Student: What surface does this nanobody cover on its target, ribonuclease 3 from Acidobacteriota?

Target: MSGRQGALGRLEAGLGHRFARPELLEQALRHRSAAHEQKIPSSERLEFLGDAALSHAVAALLFARWPDASEGDLTRARAALVREASLAGLAERLGLAAALELGSGLREGAAPPAVLADALEAVLGALLLDGGWRSLRAAVNRLVSPLLATLDPAQLALEEPKSTLQELAQKQGLPLPVYREVETRGPAHRRVYVYEVEFGGRVLARGEGPSKKAAQQEAARHGLETLEA

Starting binder: QVQLQESGGGLVQAGGSLRLSCAASGSISRILGMGWYRQAPGKEREFVAAINRNGRTEYRDSVKGRFTISRDNAKNTVYLQMNSLKPEDTAVYYCAAVVLKVGYLGEYWGQGTQVTVSS

Predicted starting complex, target first:
Amino acid sequence: MSGRQGALGRLEAGLGHRFARPELLEQALRHRSAAHEQKIPSSERLEFLGDAALSHAVAALLFARWPDASEGDLTRARAALVREASLAGLAERLGLAAALELGSGLREGAAPPAVLADALEAVLGALLLDGGWRSLRAAVNRLVSPLLATLDPAQLALEEPKSTLQELAQKQGLPLPVYREVETRGPAHRRVYVYEVEFGGRVLARGEGPSKKAAQQEAARHGLETLEA
Amino acid sequence: QVQLQESGGGLVQAGGSLRLSCAASGSISRILGMGWYRQAPGKEREFVAAINRNGRTEYRDSVKGRFTISRDNAKNTVYLQMNSLKPEDTAVYYCAAVVLKVGYLGEYWGQGTQVTVSS
Repeated sequence: MSGRQGALGRLEAGLGHRFARPELLEQALRHRSAAHEQKIPSSERLEFLGDAALSHAVAALLFARWPDASEGDLTRARAALVREASLAGLAERLGLAAALELGSGLREGAAPPAVLADALEAVLGALLLDGGWRSLRAAVNRLVSPLLATLDPAQLALEEPKSTLQELAQKQGLPLPVYREVETRGPAHRRVYVYEVEFGGRVLARGEGPSKKAAQQEAARHGLETLEA
Repeated sequence: QVQLQESGGGLVQAGGSLRLSCAASGSISRILGMGWYRQAPGKEREFVAAINRNGRTEYRDSVKGRFTISRDNAKNTVYLQMNSLKPEDTAVYYCAAVVLKVGYLGEYWGQGTQVTVSS
């Protein structure tokens, strides 16, 4: 069995689904960089479908599992489970990188987390088309159950990335993080603010949002993700 | 950035006992919970037991009363005491940790330890 064919088999086993239409899985694994080079359909439409399908399946799972949890807790748990870095981790557990079809510029290193996360969404979109909602929800349940077995909604208390980044700087003996507005765009009622955060004397990350506060929080969040990588 | 090291697996006769250990190292301060999963050949990996940061435990129905999960916070180690072992408990046992990252959850897995229960 070829290396890629072995990876496809492990992927199907991890999902608990064998594709009746293998061309759907092949499309899901074809990054736009490879599709452009070959002038064939990419995974992008399947990513669109899979994003919605994943969000639904996770919401349904959390709703059933935690009947006494508040809407706020359910929303935070869903967001944590479907965020790019979480999906990239699930994709790595499935061995999805070895099955990806990437353009020549991307093949040289490890696939970026965004590419892995998008590919997982595309695979779930393809799974929905191939096996229907029951098969999709079963696959999502299989993927996230290890995370849920140890999780309590109260443990996902409100995240505060600005405070977390400040604490990290203090523990390392570094100056407090500095936030600078670097761009503002759009009309006043749809204003987008862009902030940079400086950590240890260097620009660490950027974030944007509909308010200065939201943009600063997003910059801090991206900064923490960068430091954890 | 969390490393998990299992130990304590082996061969045991039906009715016997084993104690598995899983030591966590690295960035352990944000571990929300740890647990044990098992996988027999040709079968799906399945949940066995978990313990969260607050000490709450959860068990697969088929192991309740026979298995006990516990932890030693000073050593960052989780234990699985397996009593009254049956041949159907034969599997590779994996330790897992769920870690709260900024805005997302990370999962970490050990390499697994073999448990074989002979009839």

Tutor: A mostly helical patch mixing hydrophobic, polar and charged residues. Every structure and outcome here is a prediction, with no affinity measurement behind it. Numbering runs sequentially along each chain, not by an antibody scheme. Each candidate is compared with the parent sequence, the best binder so far.

Student: What is the predicted effect on binding of G103K/Y104F, in CDR3?

Tutor: Decline. Neither this candidate nor the starting binder docks reliably, so contacts cannot explain it.

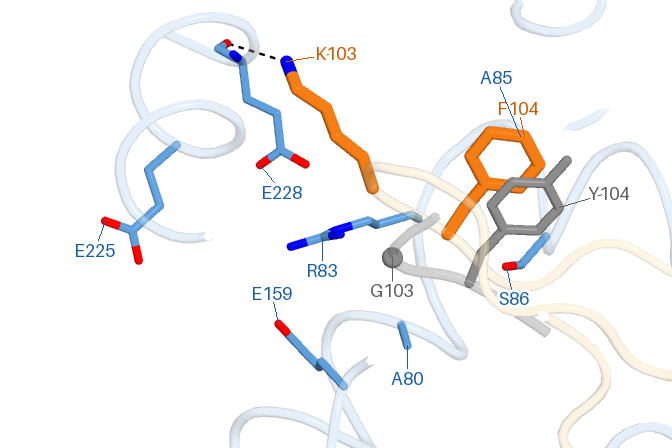
G103K/Y104F near target Arg83, Ala85 and Ser86, with old side chains gray, new ones orange and target residues blue. The close-ups each come from a single predicted structure, whose polar contacts are dashed; the text goes by what most predictions agree on, which may be fewer bonds.

Student: CDR3's Leu100 has no dependable contacts to consult. What's the verdict on L100Y?

Tutor: Favourable: predicted binding improves, and this becomes the parent sequence. Tyr100 lies against target Leu156, Glu159 and Glu160, hydrogen-bonding to Glu160. A broad ring with a polar tip probably suits this partly greasy, partly acidic spot.

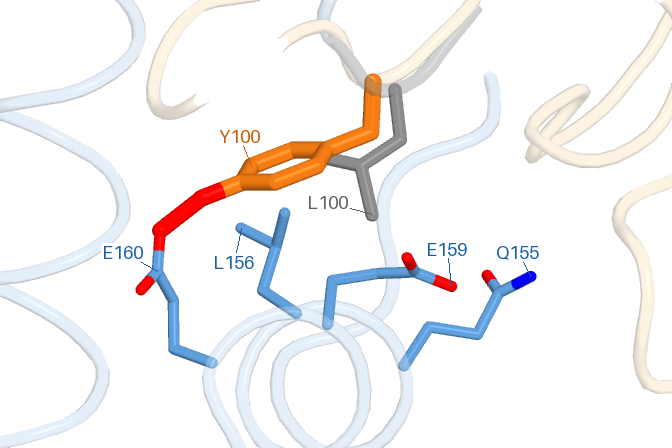
L100Y beside target Leu156, Glu159 and Glu160.

Student: CDR2's Asn54 hydrogen-bonds to target Asp152, while CDR3's Leu105 nestles against target Ala80, Leu81 and Leu151. Where does N54Y/L105H stand?

Tutor: Far behind the parent sequence in predicted binding, with no trustworthy placement. Polar histidine may suit that hydrophobic patch poorly, but the edits aren't separated.

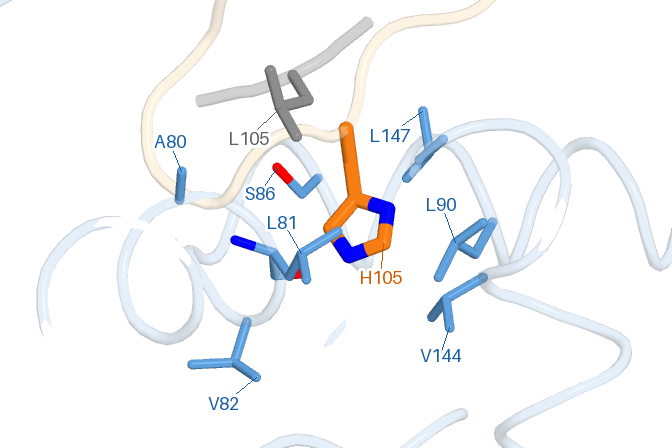
L105H laid onto the earlier pose, near target Ala80, Leu81 and Ser86.

Student: In CDR3, Val102 makes no consistent contact, and Tyr104 rests on target Arg83, Ala85 and Ser86. Sort V102G/Y104S: stronger binder, weaker binder or no change?

Tutor: A much stronger binder, as modelled, and both edits carry forward. Gly102 grazes target Arg83. Ser104 touches that arginine and hydrogen-bonds to target Ser86, while framework Tyr37 gains a hydrogen bond to target Arg93. Smaller residues may let the binder seat better, although its Arg30 loses a salt bridge to target Glu159.

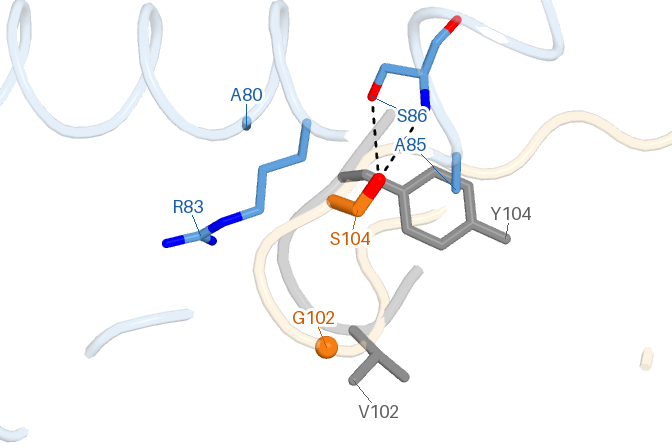
V102G/Y104S beside target Arg83, Ala85 and Ser86.

Student: CDR1's Gly33 just brushes target Thr150. Does G33H enhance binding?

Tutor: No, predicted binding is greatly diminished, and no reliable pose emerges. There is probably too little room for a ring.

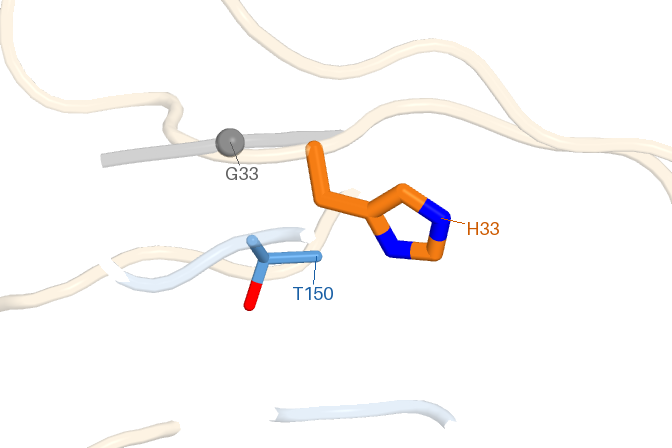
G33H beside target Thr150.

Student: CDR2's Arg53 hydrogen-bonds to target Gln155 and forms a salt bridge with target Glu159. A verdict on R53Y's predicted effect?

Tutor: Decline. Tyr53 still touches target Gln155 but makes neither bond, and binder Tyr37 loses target Arg93. A long, positive side chain seems better matched to this acidic edge.

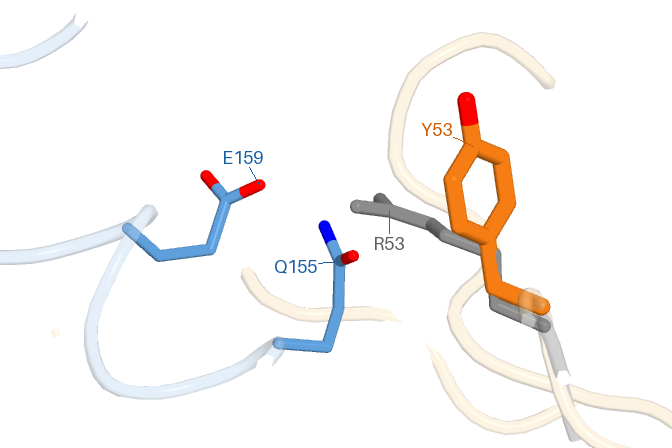
R53Y beside target Gln155 and Glu159.

Student: CDR1's Met34 skims target Thr150. CDR3's Glu107 touches target Leu147 and salt-bridges to target Arg93. What's the verdict on M34V/E107Q?

Tutor: Favourable: computed binding improves, and both edits stay. Val34 still skims the threonine, and Gln107 keeps the leucine contact without the salt bridge. Binder Leu32 gains contact with target Glu159, and binder Leu105 now bonds backbone to backbone with target Ser86. These adjustments may outweigh the lost bridge, though neither edit earns the credit alone.

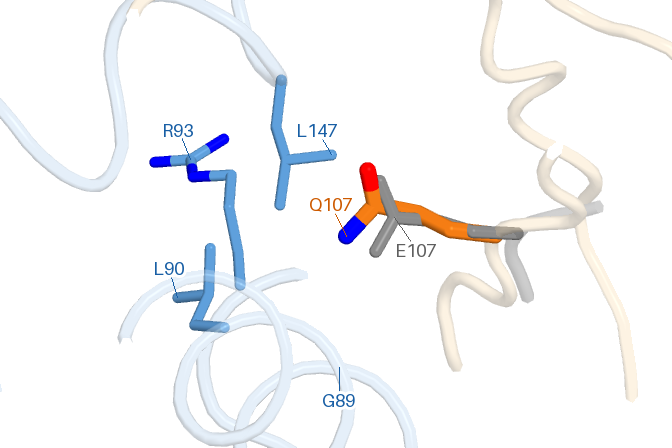
E107Q beside target Arg93 and Leu147.

Student: Binder Gly103's backbone bonds to target Arg83, and binder Ser104 to target Ser86's backbone. Where does G103S/S104Y stand?

Tutor: Far behind the parent sequence, by prediction. Ser103 adds a hydrogen bond to target Arg83, but Tyr104 trades its predecessor's bond for packing, and binder Tyr37 loses target Arg93. The added bulk may unseat the binder.

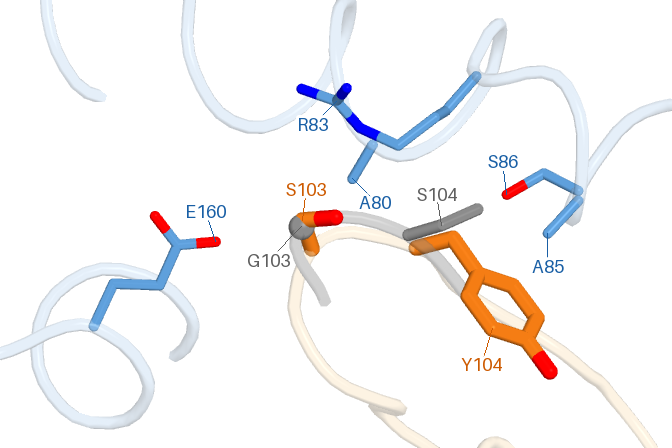
G103S/S104Y beside target Arg83, Ala85 and Ser86.

Student: Binder Asn54 touches and hydrogen-bonds to target Asp152. Is N54R stronger, weaker or no change?

Tutor: No real change is predicted, so the parent sequence stays. Arg54 lies against target Asp152 and Gln155 without forming a salt bridge. The extra contact may offset the lost hydrogen bond.

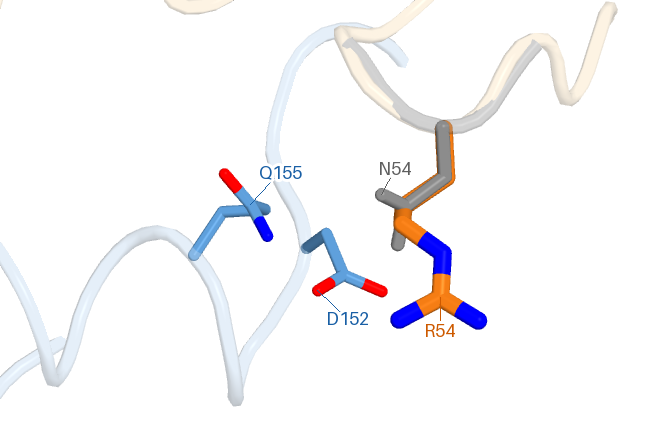
N54R beside target Asp152 and Gln155.

Student: Binder Arg53 engages target Gln155 and Glu159, and binder Ser104 engages target Arg83 and Ser86. Does R53N/S104W enhance binding?

Tutor: No, modelled binding falls sharply. Asn53 keeps a hydrogen bond to target Gln155 but cannot supply the salt bridge. Trp104 covers target Arg83, Ala85 and Ser86 without serine's hydrogen bond. Either loss could matter.

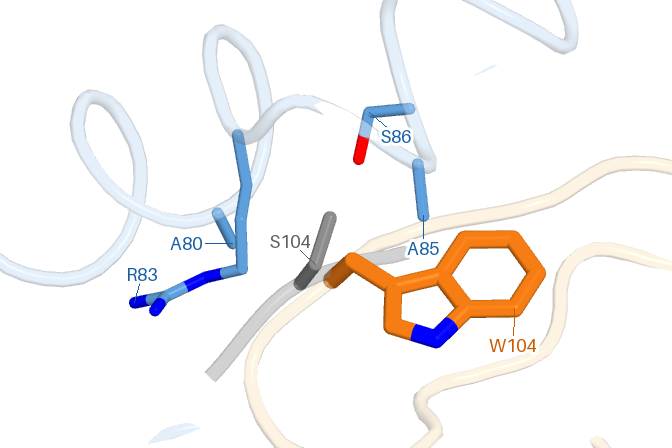
S104W beside target Arg83, Ala85 and Ser86.

Student: Binder Tyr100 spans target Ala80, Leu156, Glu159 and Glu160, while binder Ser104 holds target Ser86. What is predicted for Y100K/S104Y?

Tutor: Decline, and a large one. No dependable pose remains, perhaps because two CDR3 footholds change at once.

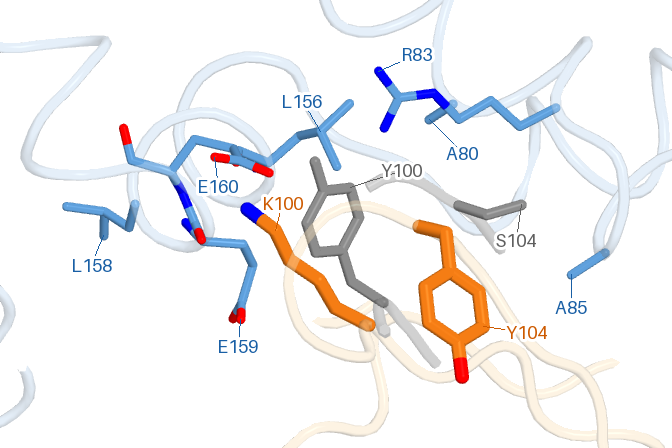
Y100K/S104Y laid onto the earlier pose, near target Arg83, Leu156 and Glu160.

Student: What's the verdict on Y100K alone, replacing that same tyrosine?

Tutor: Unfavourable, with weaker predicted binding. Lys100 touches only target Glu159, so positive charge apparently cannot replace the ring's fit, even among acidic residues. The drop is milder than the previous candidate's, suggesting Tyr104 adds harm there.

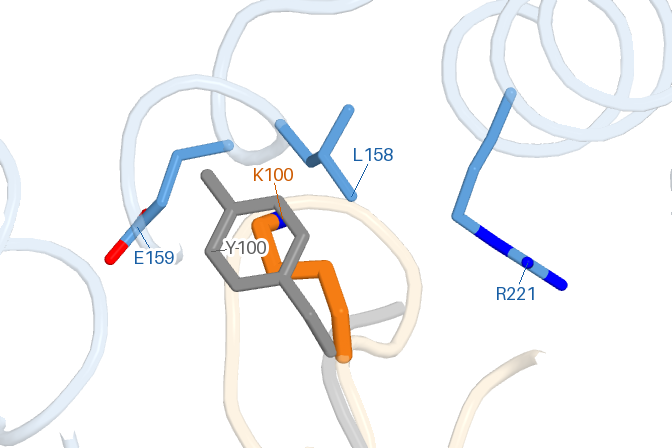
Y100K near target Leu158 and Glu159, with the old binder laid onto the new pose.

Student: Binder Ser104 bonds to target Ser86, and binder Gln107 leans on target Leu147. Where does S104Y/Q107E stand?

Tutor: Behind the parent sequence in the predictions. Glu107 restores the salt bridge to target Arg93, but Tyr104 merely rests on target Arg83 and Ala85. Target Ser86's backbone loses its bonds to binder positions 104 and 105, a plausible cost.

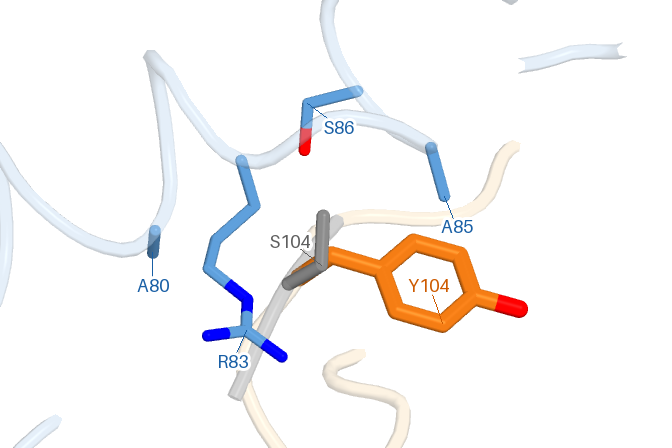
S104Y beside target Arg83, Ala85 and Ser86.

Student: CDR1's Leu32 touches target Leu151 and Glu159, and binder Tyr100 bonds to target Glu160. Sort L32V/Y100D: stronger, weaker or no change?

Tutor: A much weaker binder, as computed, and the pose shifts. Val32 hardly reaches target Thr150 and Leu151. Asp100 bonds to target Glu159's backbone but brings like charges together. Repulsion and lost packing probably both contribute.

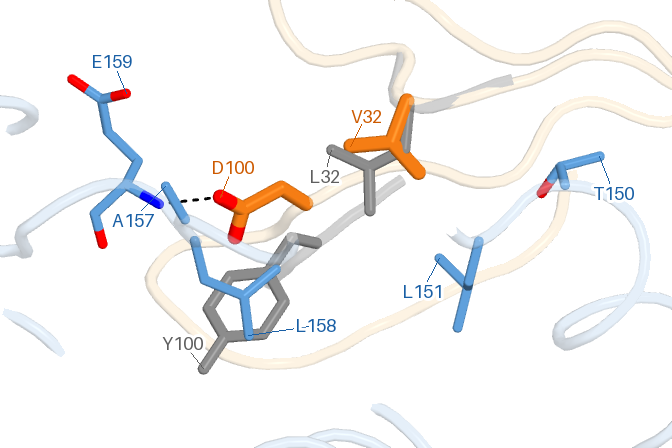
L32V/Y100D near target Leu151 and Glu159, with the old binder laid onto the new pose.

Student: CDR2's Asn52 touches target Thr150 and bonds to target Leu151's backbone. Does N52D/Y100I, which also replaces the ring lying on target Leu156, enhance binding?

Tutor: No, expected binding is greatly diminished. Asp52 loses the backbone bond, perhaps because its side chain cannot donate a hydrogen bond. Ile100 touches only target Glu159, hinting that hydrophobicity alone is insufficient, though the two effects are entangled.

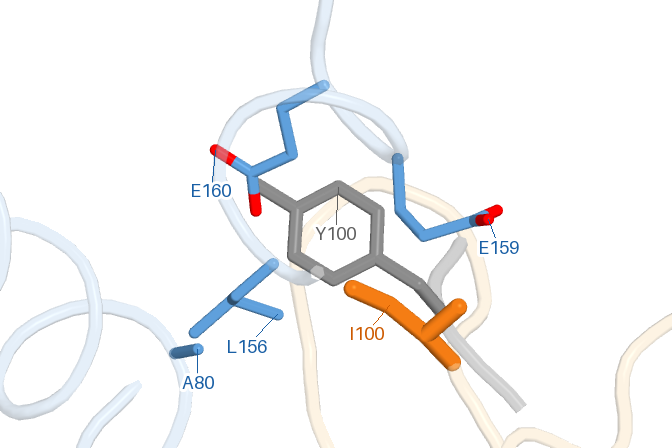
Y100I beside target Leu156, Glu159 and Glu160.

Student: Back to binder Asn54, the partner of target Asp152. A verdict on the predicted effect of N54S?

Tutor: None, essentially, and the parent sequence stays. Ser54 keeps the hydrogen bond, so a smaller polar group seems sufficient.

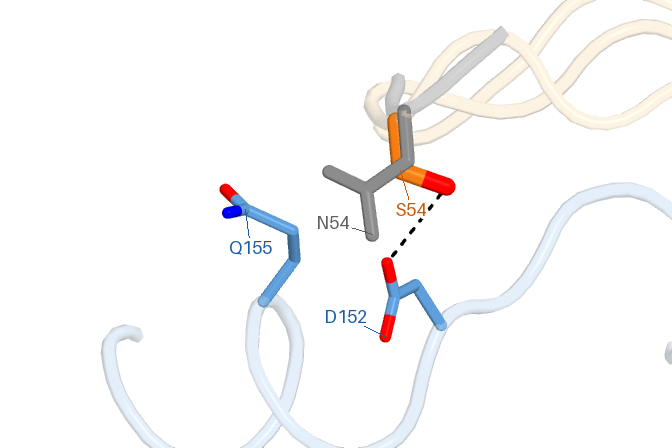
N54S beside target Asp152 and Gln155.

Student: Binder Gly33 lightly touches target Thr150, and binder Ser104 meets target Arg83 and Ser86. What's the verdict on G33S/S104H?

Tutor: Unfavourable, with far weaker predicted binding. Ser33 gains a bond to target Ala149's backbone, but His104 packs without bonding to target Ser86, and binder Tyr37 loses target Arg93. That resembles other rings at 104, though Ser33 may share the blame.

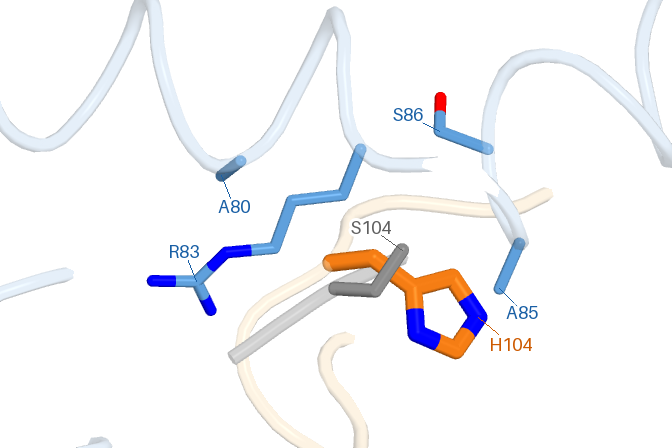
S104H beside target Arg83, Ala85 and Ser86.

Student: Which design comes out best overall?

Tutor: The one carrying M34V/L100Y/V102G/Y104S/E107Q. It is predicted to bind far better than the start, with a confidently modelled interface.

Final binder: QVQLQESGGGLVQAGGSLRLSCAASGSISRILGVGWYRQAPGKEREFVAAINRNGRTEYRDSVKGRFTISRDNAKNTVYLQMNSLKPEDTAVYYCAAVVYKGGSLGQYWGQGTQVTVSS

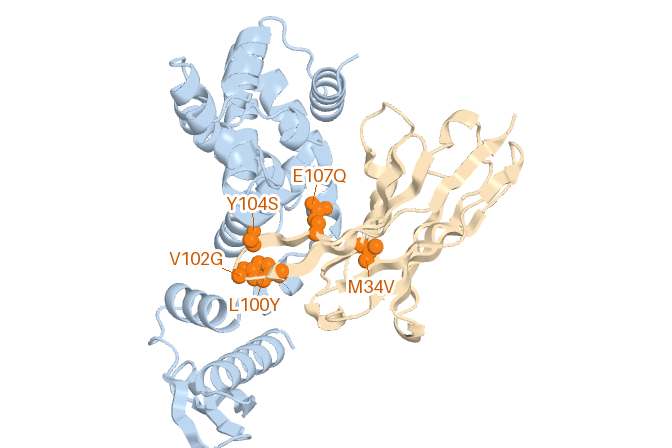
The whole final complex, with the target pale blue, the binder pale orange and side chains that differ from the start as orange spheres.

Student: So what does this target want from a binder?

Tutor: In CDR3, the predictions favor tyrosine at 100, covering target Leu156 and bonding to target Glu160, and a small hydrogen-bonding residue at 104 against target Ser86. They also favor positive Arg53 facing target Glu159, and glycine at 33. Binder position 54 is tolerant, accepting asparagine, serine or arginine.

Less certainly, because the evidence comes from paired edits, they favor leucines at 32 and 105 around target Leu151, asparagine at 52 for that residue's backbone, and binder Val34, Gly102 and Gln107. The framework appears to matter too, since many weaker candidates lose the bond from binder Tyr37 to target Arg93.

The predictions argue against rings at 104, histidine at 33, removing the charge at 53, and lysine, aspartate or isoleucine at 100.